The target was a CHAP domain-containing protein.

Target sequence: MATARILLCMFFLAFVGRSGLPGSNTVKNDTETLIAIAQSQIGVREVNGNNDGPEVEAYLAVADLKKGEPWCAAFLSWIFKQAGYQQPRTGWSPALFPEARWVKAPSRGLVFGIYFPALKRIAHCGMVERLKGSWLVCIEGNTNINGSREGDGVYRKLRHVKTIYRYANWMNNKKKKGVLR

Starting minibinder: QEMTKEEKEEFLEKITSDKDEDNEEFYELLQEAYDKVFSKEGLIDFTDELDEEELDELLEKLVLAAYKLYKKR

Structure prediction before any mutation:
């Protein structure tokens, strides 16, 4: 079980390092690289169920947080760091959705957020892997297979588009040199 | 009666397959179930009162119910 995940991670990391499209750092490397990195983490679990364990702590460390903190946003930050991005770096889900990055429609590689009325903010987030009609296949940290409130790992989940409060595009962080001018 | 964690993981792998022929019938059943639950006037009002987390939980139960129907075929 752990051995198979380690091998998968090593395989995906080797693949990530072989981008074949010169002059286009952000578009093609971004989406498929991000998804492959997220996929490699499916099956990660907390050790004691208290936002802990070596993988979870590695995610949290990307956001300068220690074990015990909620880690869904830190997991996304970790994914983007592994893919070579300088941002995002946050463990705070609302910080993943600045207005400049909002996108109305789901697509592969977007970050999504779920609004919690009791908290009056986005309090959970993940990555869109693909669409199946009005349903999204998502990869998420700090969630579980049974429900949305208590998390113990990294899972692939099916979510209806009506349950998503916001999408954000972080893949366009790396613009080509000279495009902005 | 209830699916084990392993059975749920196998189910999710099958329905998230990128081969549409593996799960096309499941998504047809899921859409039917969704329409029966959410297109009624009373259910529309009821779902408008749910927060996104509660709606998500309800929809996950719907997905599992659709899977049970799918397996009977």

All structures and binding effects were computed, not measured: each complex was predicted and then assessed by its modelled interface.

## Candidate 1

The first mutations were p.Asp51Arg + p.Val63Asn. Binder Asp51, in a loop, had no lasting contact, while Val63 in helix 3 rested against target Trp135 and Leu158. The pair was predicted to destabilize the complex, so the starting sequence remained the working design. The binder docked differently, with Arg51 still free and Asn63 hydrogen-bonded to target Trp135. A polar amide probably replaced valine's hydrophobic packing poorly.

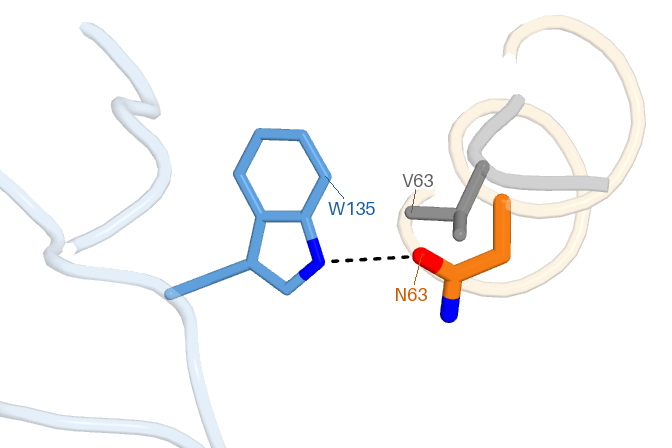
Binder p.Val63Asn beside target Trp135, with the old binder overlaid on the new pose (old side chain gray, new one orange, target residues blue). Only one of the repeated predictions is pictured each time, with dashes for its possible hydrogen bonds; only those that persist from model to model count as bonds in the text.

## Candidate 2

In p.Tyr27Leu + p.Glu53Thr, the helix 2 tyrosine had lain against target Lys132 and Leu158, and the helix 3 glutamate had formed a salt bridge with target Arg149. By the model, this candidate was far less likely to bind, and it was dropped. It could not be placed reliably on the target. Losing the broad aromatic ring, the charge pair or both may have been responsible.

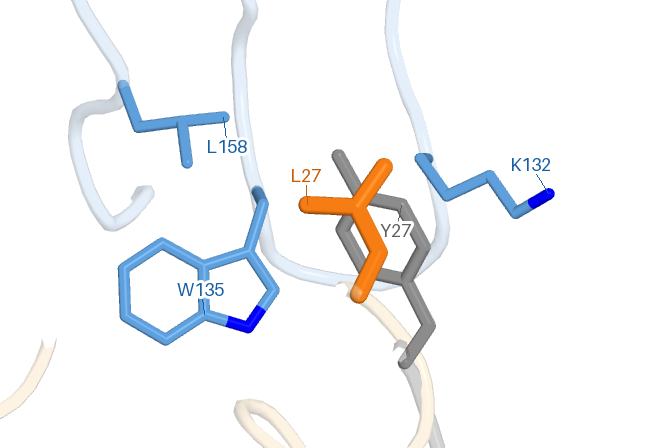
Binder p.Tyr27Leu with target Lys132, Trp135 and Leu158.

## Candidate 3

Next came p.Leu30Val + p.Glu52Gln + p.Glu60Arg. Binder Leu30 in helix 2 leaned on target Trp135. In helix 3, Glu52 had no regular partner and Glu60 grazed the target loop from Ile145 to Gly147. The set was predicted to destabilize the complex severely and was discarded. No dependable binding mode emerged. The shorter valine may have fallen short of the tryptophan, though the charge changes could also have mattered.

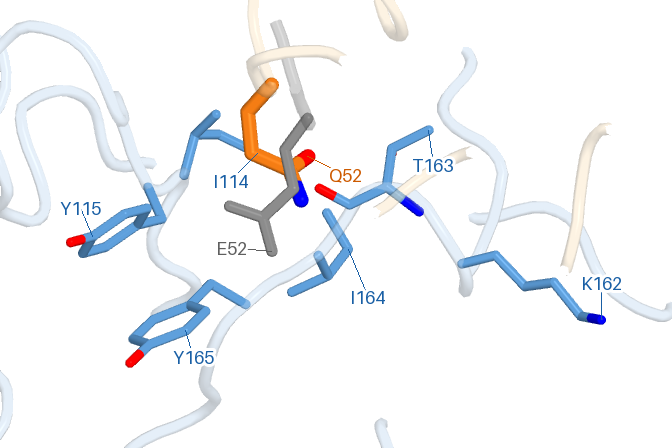
Binder p.Glu52Gln with target Ile114, Tyr115 and Lys162 through Tyr165.

## Candidate 4

Helix 1 received p.Lys8Arg + p.Glu9Thr. Binder Lys8 had touched target Ile145 and hydrogen-bonded to Asn146, and binder Glu9 had paired with target Arg45. The model found binding about as likely as before, and the working design stood. Arg8 lay against target Ile145 and bonded to its backbone, while Thr9 only brushed that residue. The original salt bridge therefore seemed dispensable.

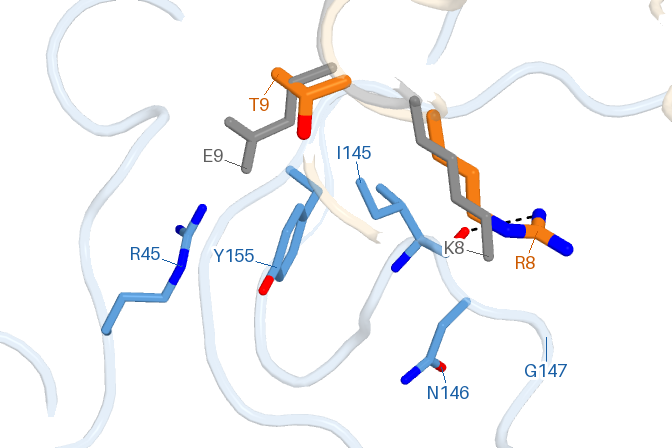
Binder p.Lys8Arg + p.Glu9Thr with target Arg45, Ile145, Asn146, Gly147 and Tyr155.

## Candidate 5

The mutations p.Asp18Leu + p.Phe26Trp + p.Glu52His changed a loop aspartate that skimmed target Arg130, a helix 2 phenylalanine that just reached target Leu158, and an unengaged glutamate. Binding became much less likely in the model, and none was kept. The binder's placement was uncertain, and the slight original contacts did not explain so large an effect.

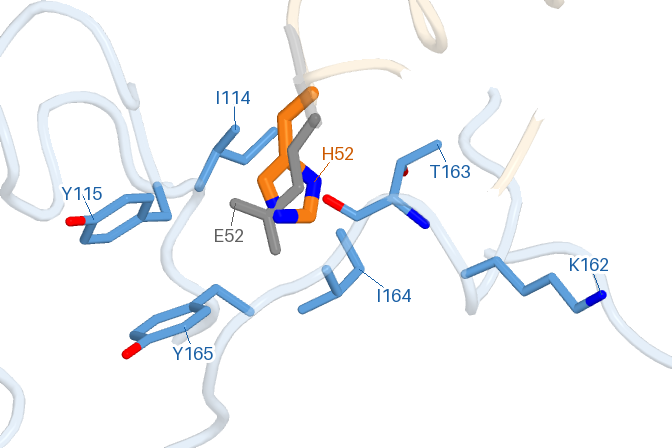
Binder p.Glu52His with target Ile114, Tyr115 and Lys162 through Tyr165.

## Candidate 6

This candidate carried p.Tyr34Phe + p.Leu59Lys + p.Glu60Asp. Binder Tyr34 in helix 2 had met target His160, Leu59 in helix 3 had sat against target Trp135 and Thr163, and Glu60 had skirted the target's Ile145 loop. Strong destabilization of the complex was predicted, leaving the working design unchanged. The docking was too uncertain to read. A charged lysine in a hydrophobic contact was a plausible cause, although it was not tested alone.

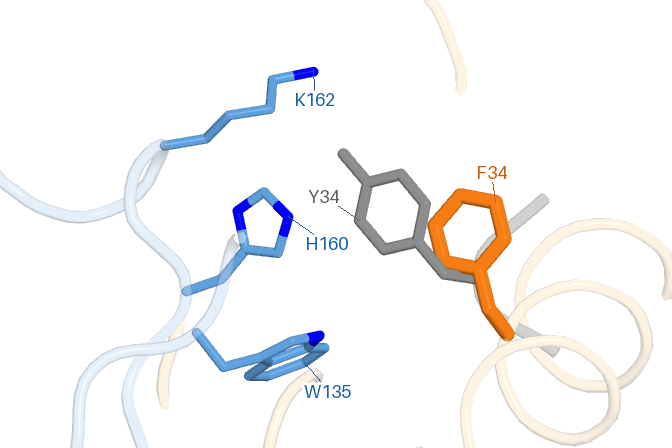
Binder p.Tyr34Phe, overlaid on the earlier pose, with target Trp135, His160 and Lys162.

## Candidate 7

In p.Thr16Ala + p.Glu52Ile + p.Asp56Glu, the helix 1 threonine had contacted target Val137 and Arg156 and made a backbone hydrogen bond to Arg130. Binder Glu52 was unengaged, and Asp56 in helix 3 formed a salt bridge with target Arg159. The candidate was far less likely to bind, by the model, and was set aside. No trustworthy pose was found. Alanine may have offered too little surface, or the longer acid may have misaligned the salt bridge.

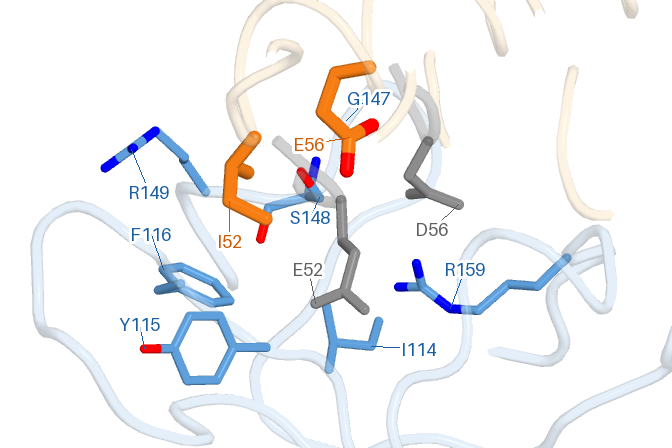
Binder p.Glu52Ile + p.Asp56Glu, overlaid on the earlier pose, with target Ile114 through Phe116, Gly147 through Arg149, and Arg159.

## Candidate 8

With p.Tyr27His + p.Glu60Leu, the binder exchanged the tyrosine lying on target Lys132 and Leu158 and the glutamate at the fringe of the target's Ile145 loop. The pair was predicted to destabilize the complex and was not adopted. Its new contacts could not be assigned reliably. Histidine, smaller and more polar, may have covered the target leucine less well than tyrosine.

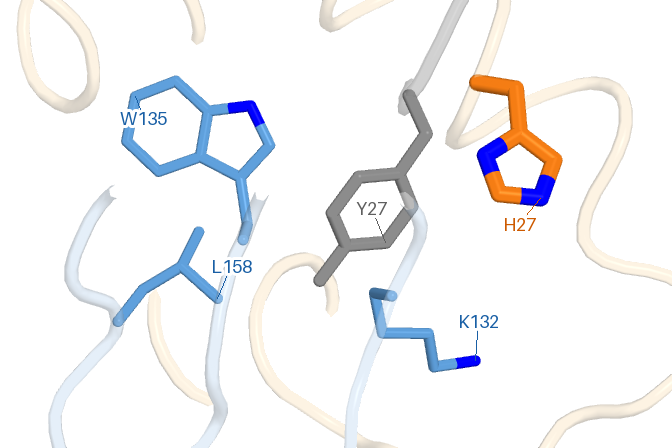
Binder p.Tyr27His, overlaid on the earlier pose, with target Lys132, Trp135 and Leu158.

## Candidate 9

Neighboring helix 3 acids were shortened in p.Glu52Asp + p.Glu53Asp. Only binder Glu53 had held a steady partner, target Arg149. Predicted stability was essentially unchanged, and so the working design stayed. Asp52 remained free, Asp53 kept the salt bridge, and binder Asp18 gained one with target Arg130. Retaining the negative charge apparently made the shorter reach tolerable.

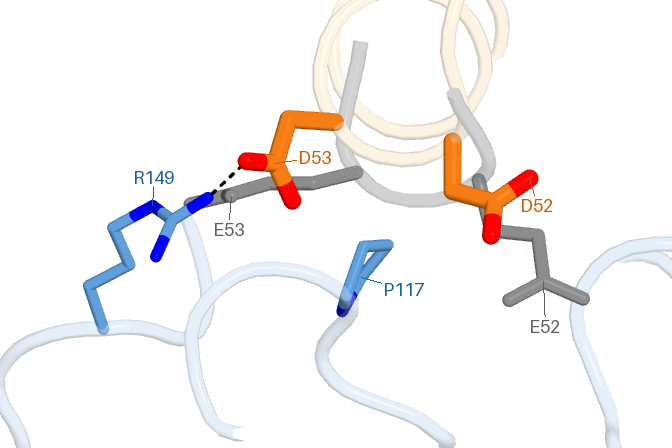
Binder p.Glu52Asp + p.Glu53Asp with target Pro117 and Arg149, the old binder overlaid on the new pose.

## Candidate 10

Helix 2 received p.Gln31Glu + p.Tyr34Phe. Binder Gln31 had made no persistent contact, and Tyr34 had rested on target His160. The mutations were predicted to stabilize the complex, and both entered the working design.

Glu31 hydrogen-bonded to target Trp135 and His160, while Phe34 nestled among those residues and target Lys162. Binder Lys5 gained contacts around target Asn144, although binder Asp20 lost its salt bridge to target Lys132 and Val63 left the tryptophan. A carboxylate accepting bonds from ring NH groups, next to a nonpolar phenyl ring, plausibly suited this aromatic patch. Neither mutation could be credited separately.

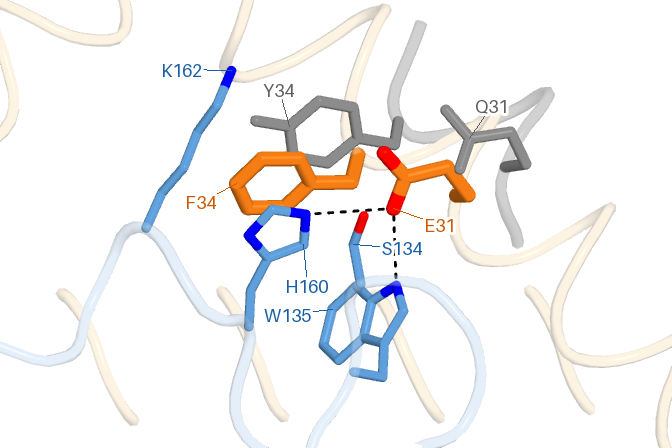
Binder p.Gln31Glu + p.Tyr34Phe with target Ser134, Trp135, His160 and Lys162.

## Candidate 11

The next pair was p.Thr16Phe + p.Asp48Lys. Binder Thr16 lay over the target strand residues Val137, Arg156 and Leu158, with a backbone bond to Arg130, while binder Asp48 sat unengaged in a loop. By the model, the candidate was more likely to bind, and it became the working design.

In a shifted pose, Phe16 kept the threonine's contacts and added target Lys157, and Lys48 lay against target Tyr115 and Tyr165. Binder Thr47 reached target Ile164 and binder Asp20 regained its salt bridge, while Lys5 lost contacts. The larger ring may have covered the strands better, and lysine's long chain may have suited the tyrosine rings.

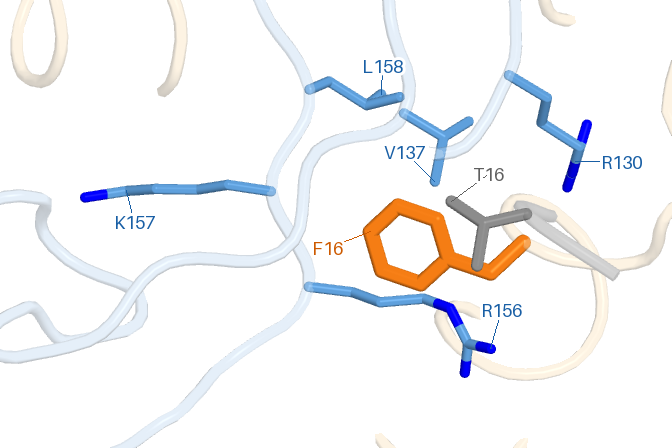
Binder p.Thr16Phe with target Arg130, Val137 and Arg156 through Leu158.

## Candidate 12

In p.Ile15Arg + p.Phe46Tyr + p.Glu52Asn, the helix 1 isoleucine had grazed target Arg130 and Leu158, and the loop phenylalanine had touched target Thr163. Binder Glu52 by now lay against target Phe116, hydrogen-bonded to His124 and Thr143, and formed salt bridges with Lys157 and Arg159. The set was predicted to destabilize the complex greatly and was rejected.

Arg15 hardly reached the target, Tyr46 bonded to the backbone of target Lys162, and Asn52 met target Phe116 and the Tyr115 backbone. Losing the acid's salt bridges probably contributed, though contacts elsewhere also disappeared.

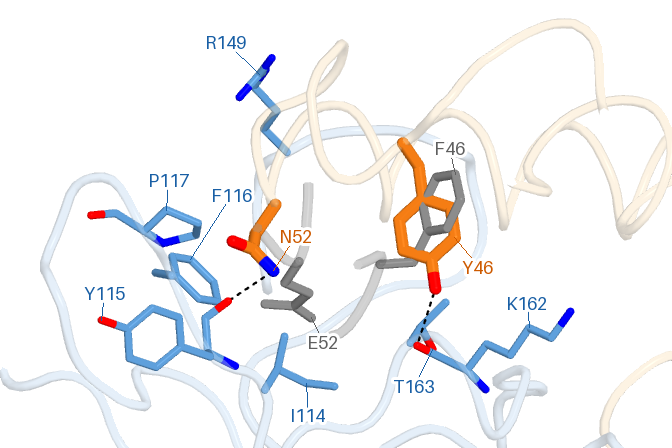
Binder p.Phe46Tyr + p.Glu52Asn with target Ile114 through Pro117, Arg149, Lys162 and Thr163.

## Candidate 13

The mutations p.Tyr27Val + p.Thr47Tyr replaced the tyrosine spanning target Lys132, Trp135 and Leu158 and a loop threonine lying along target Thr163 to Tyr165. The model made binding far less likely, so neither was retained. It gave no convincing placement. As with leucine and histidine, valine may have failed to replace the tyrosine's surface, though added bulk in the loop could also have interfered.

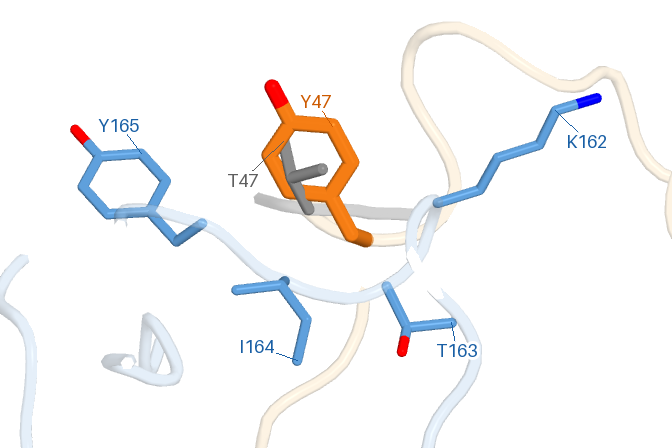
Binder p.Thr47Tyr, overlaid on the earlier pose, with target Lys162 through Tyr165.

## Candidate 14

This candidate combined p.Phe46Ile + p.Glu52Asp. Binder Phe46 had touched target Thr163, and Glu52 had held its polar network with target His124, Thr143, Lys157 and Arg159. The complex was predicted to be about equally stable, and the working design was kept. The pose shifted, bringing Ile46 against target Lys162 and Asp52 against target Ile114 and Phe116. Asp52 still paired with target Arg159, although binder Asp56 no longer did. Preserving the charge at position 52 may have been enough.

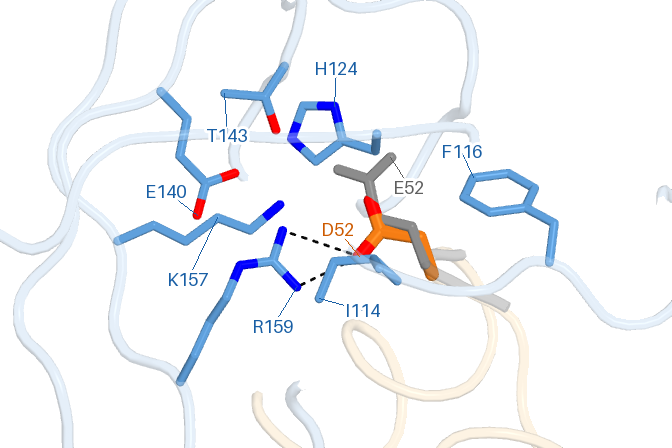
Binder p.Glu52Asp with target Ile114, Phe116, His124, Glu140, Thr143, Lys157 and Arg159.

## Candidate 15

In p.Phe16Tyr + p.Glu49Gly, the phenylalanine had covered target Val137 and Arg156 through Leu158, and the loop glutamate had brushed target Pro117. A large destabilization was predicted, and the pair was dropped. Tyr16 bonded to the backbone of target Arg156 but left Lys157 and Leu158, while binder Gly49 had no stable contact. In the shifted pose, binder Glu31 also lost its bond to target His160. The hydroxyl may have drawn the ring out of place, or glycine may have loosened the loop.

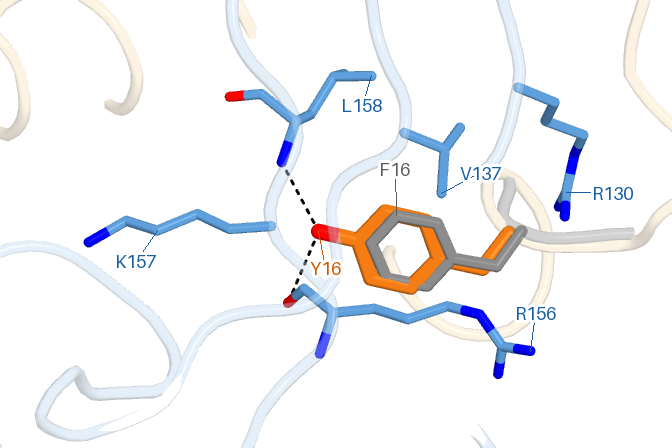
Binder p.Phe16Tyr with target Arg130, Val137 and Arg156 through Leu158.

## Candidate 16

The loop mutations p.Asp18Glu + p.Thr47Lys altered an aspartate resting on target Arg130 and the threonine beside target Thr163 to Tyr165. Binding was about as likely as before, by the model, and neither was carried forward. Glu18 stayed on target Arg130 but approached the target's like-charged Glu129. Lys47 touched target Tyr165 and shared a backbone hydrogen bond with Lys162, while binder Glu52 lost its bond to target His124. Gains and losses seemingly cancelled.

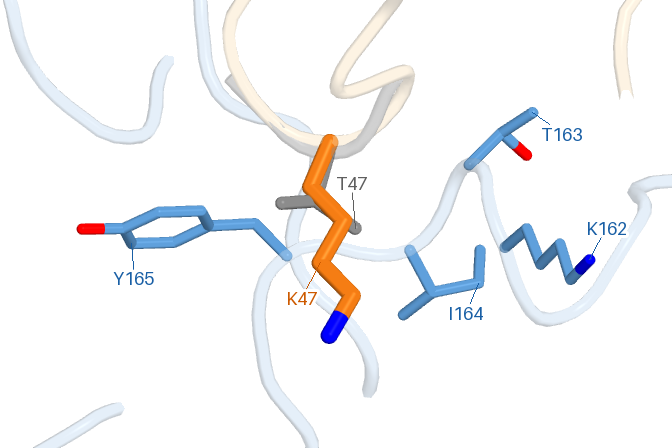
Binder p.Thr47Lys with target Lys162 through Tyr165.

## Candidate 17

Next came p.Ser17Asp + p.Glu49Asp + p.Leu59Ile. In the binder's loops, Ser17 had made a backbone hydrogen bond to target Arg130 and Glu49 had skimmed target Pro117, while Leu59 in helix 3 leaned on target Trp135. Predicted to stabilize the complex, all three joined the working design. Asp17 and Asp49 only grazed those same partners, Ile59 stayed on the tryptophan, and binder Asp20 lost its salt bridge. These contacts did not explain the gain.

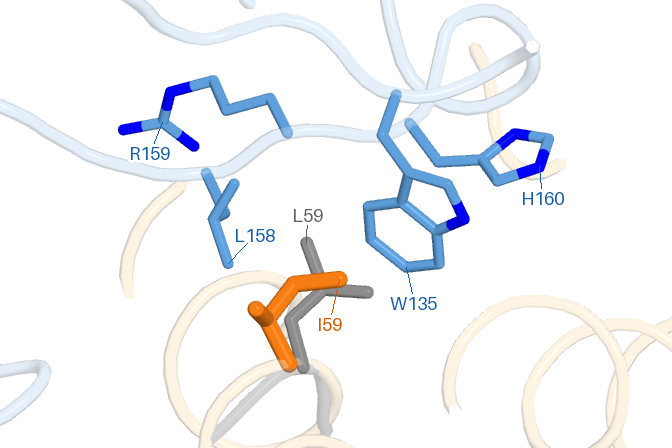
Binder p.Leu59Ile with target Trp135, Leu158, Arg159 and His160.

## Candidate 18

Helix 2 received p.Glu31Ile + p.Phe38Gln. Binder Glu31 had hydrogen-bonded to target Trp135 and His160, and Phe38 had lain against target Lys162. The candidate was much less likely to bind, by the model, and was discarded. Its position on the target was unresolved. Isoleucine's inability to form side-chain hydrogen bonds and the loss of the aromatic ring were both plausible causes.

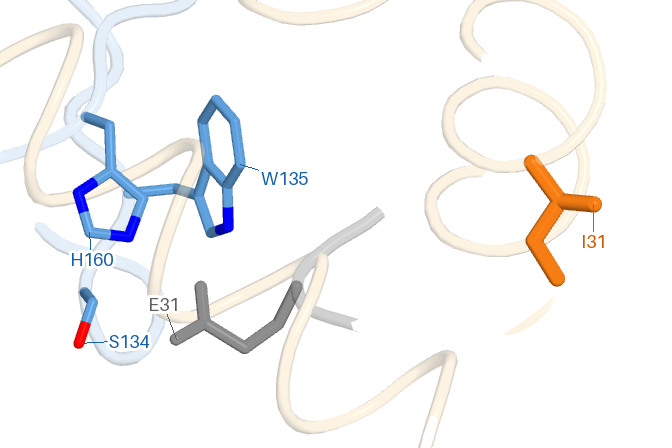
Binder p.Glu31Ile, overlaid on the earlier pose, with target Ser134, Trp135 and His160.

## The resulting design

Candidate 17 was the best overall and, by the model, far more likely to bind than the start, with a confidently predicted interface. It carried p.Thr16Phe + p.Ser17Asp + p.Gln31Glu + p.Tyr34Phe + p.Asp48Lys + p.Glu49Asp + p.Leu59Ile.

Final sequence: QEMTKEEKEEFLEKIFDDKDEDNEEFYELLEEAFDKVFSKEGLIDFTKDLDEEELDELIEKLVLAAYKLYKKR

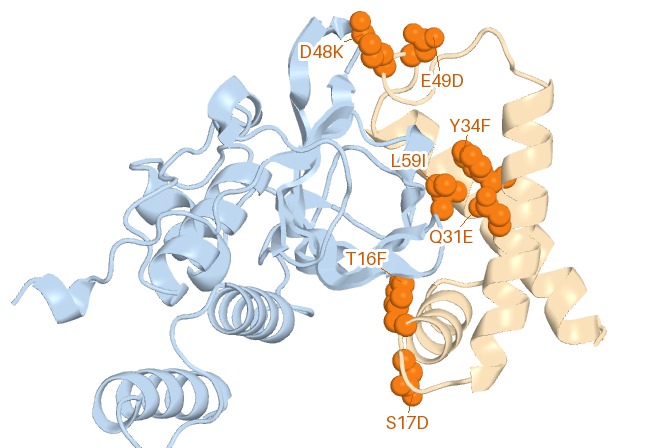
The whole final complex, with the target pale blue, the binder pale orange and side chains that differ from the start as orange spheres.

## What the target wanted from a binder

The predictions favored hydrophobic cover around target Trp135 and Leu158, supplied by binder Phe16, Tyr27, Leu30 and Phe34 and by isoleucine or leucine at 59. They also favored well-placed acids: Glu31 toward target Trp135 and His160, and glutamate or aspartate at 52 toward target Arg159, with binder Asp56 alongside. Binder Phe38 on target Lys162, and binder Lys48 on target Tyr115 and Tyr165, extended the interface. Binder positions 8, 9, 18, 46 and 47 tolerated some substitutions.

The predictions disfavored candidates with smaller side chains at binder positions 27 or 30, polar or charged ones at 38, 59 or 63, alanine or tyrosine at 16, or loss of an engaged acid at 31 or 52. Because every candidate combined mutations, these preferences for individual positions remained inferences.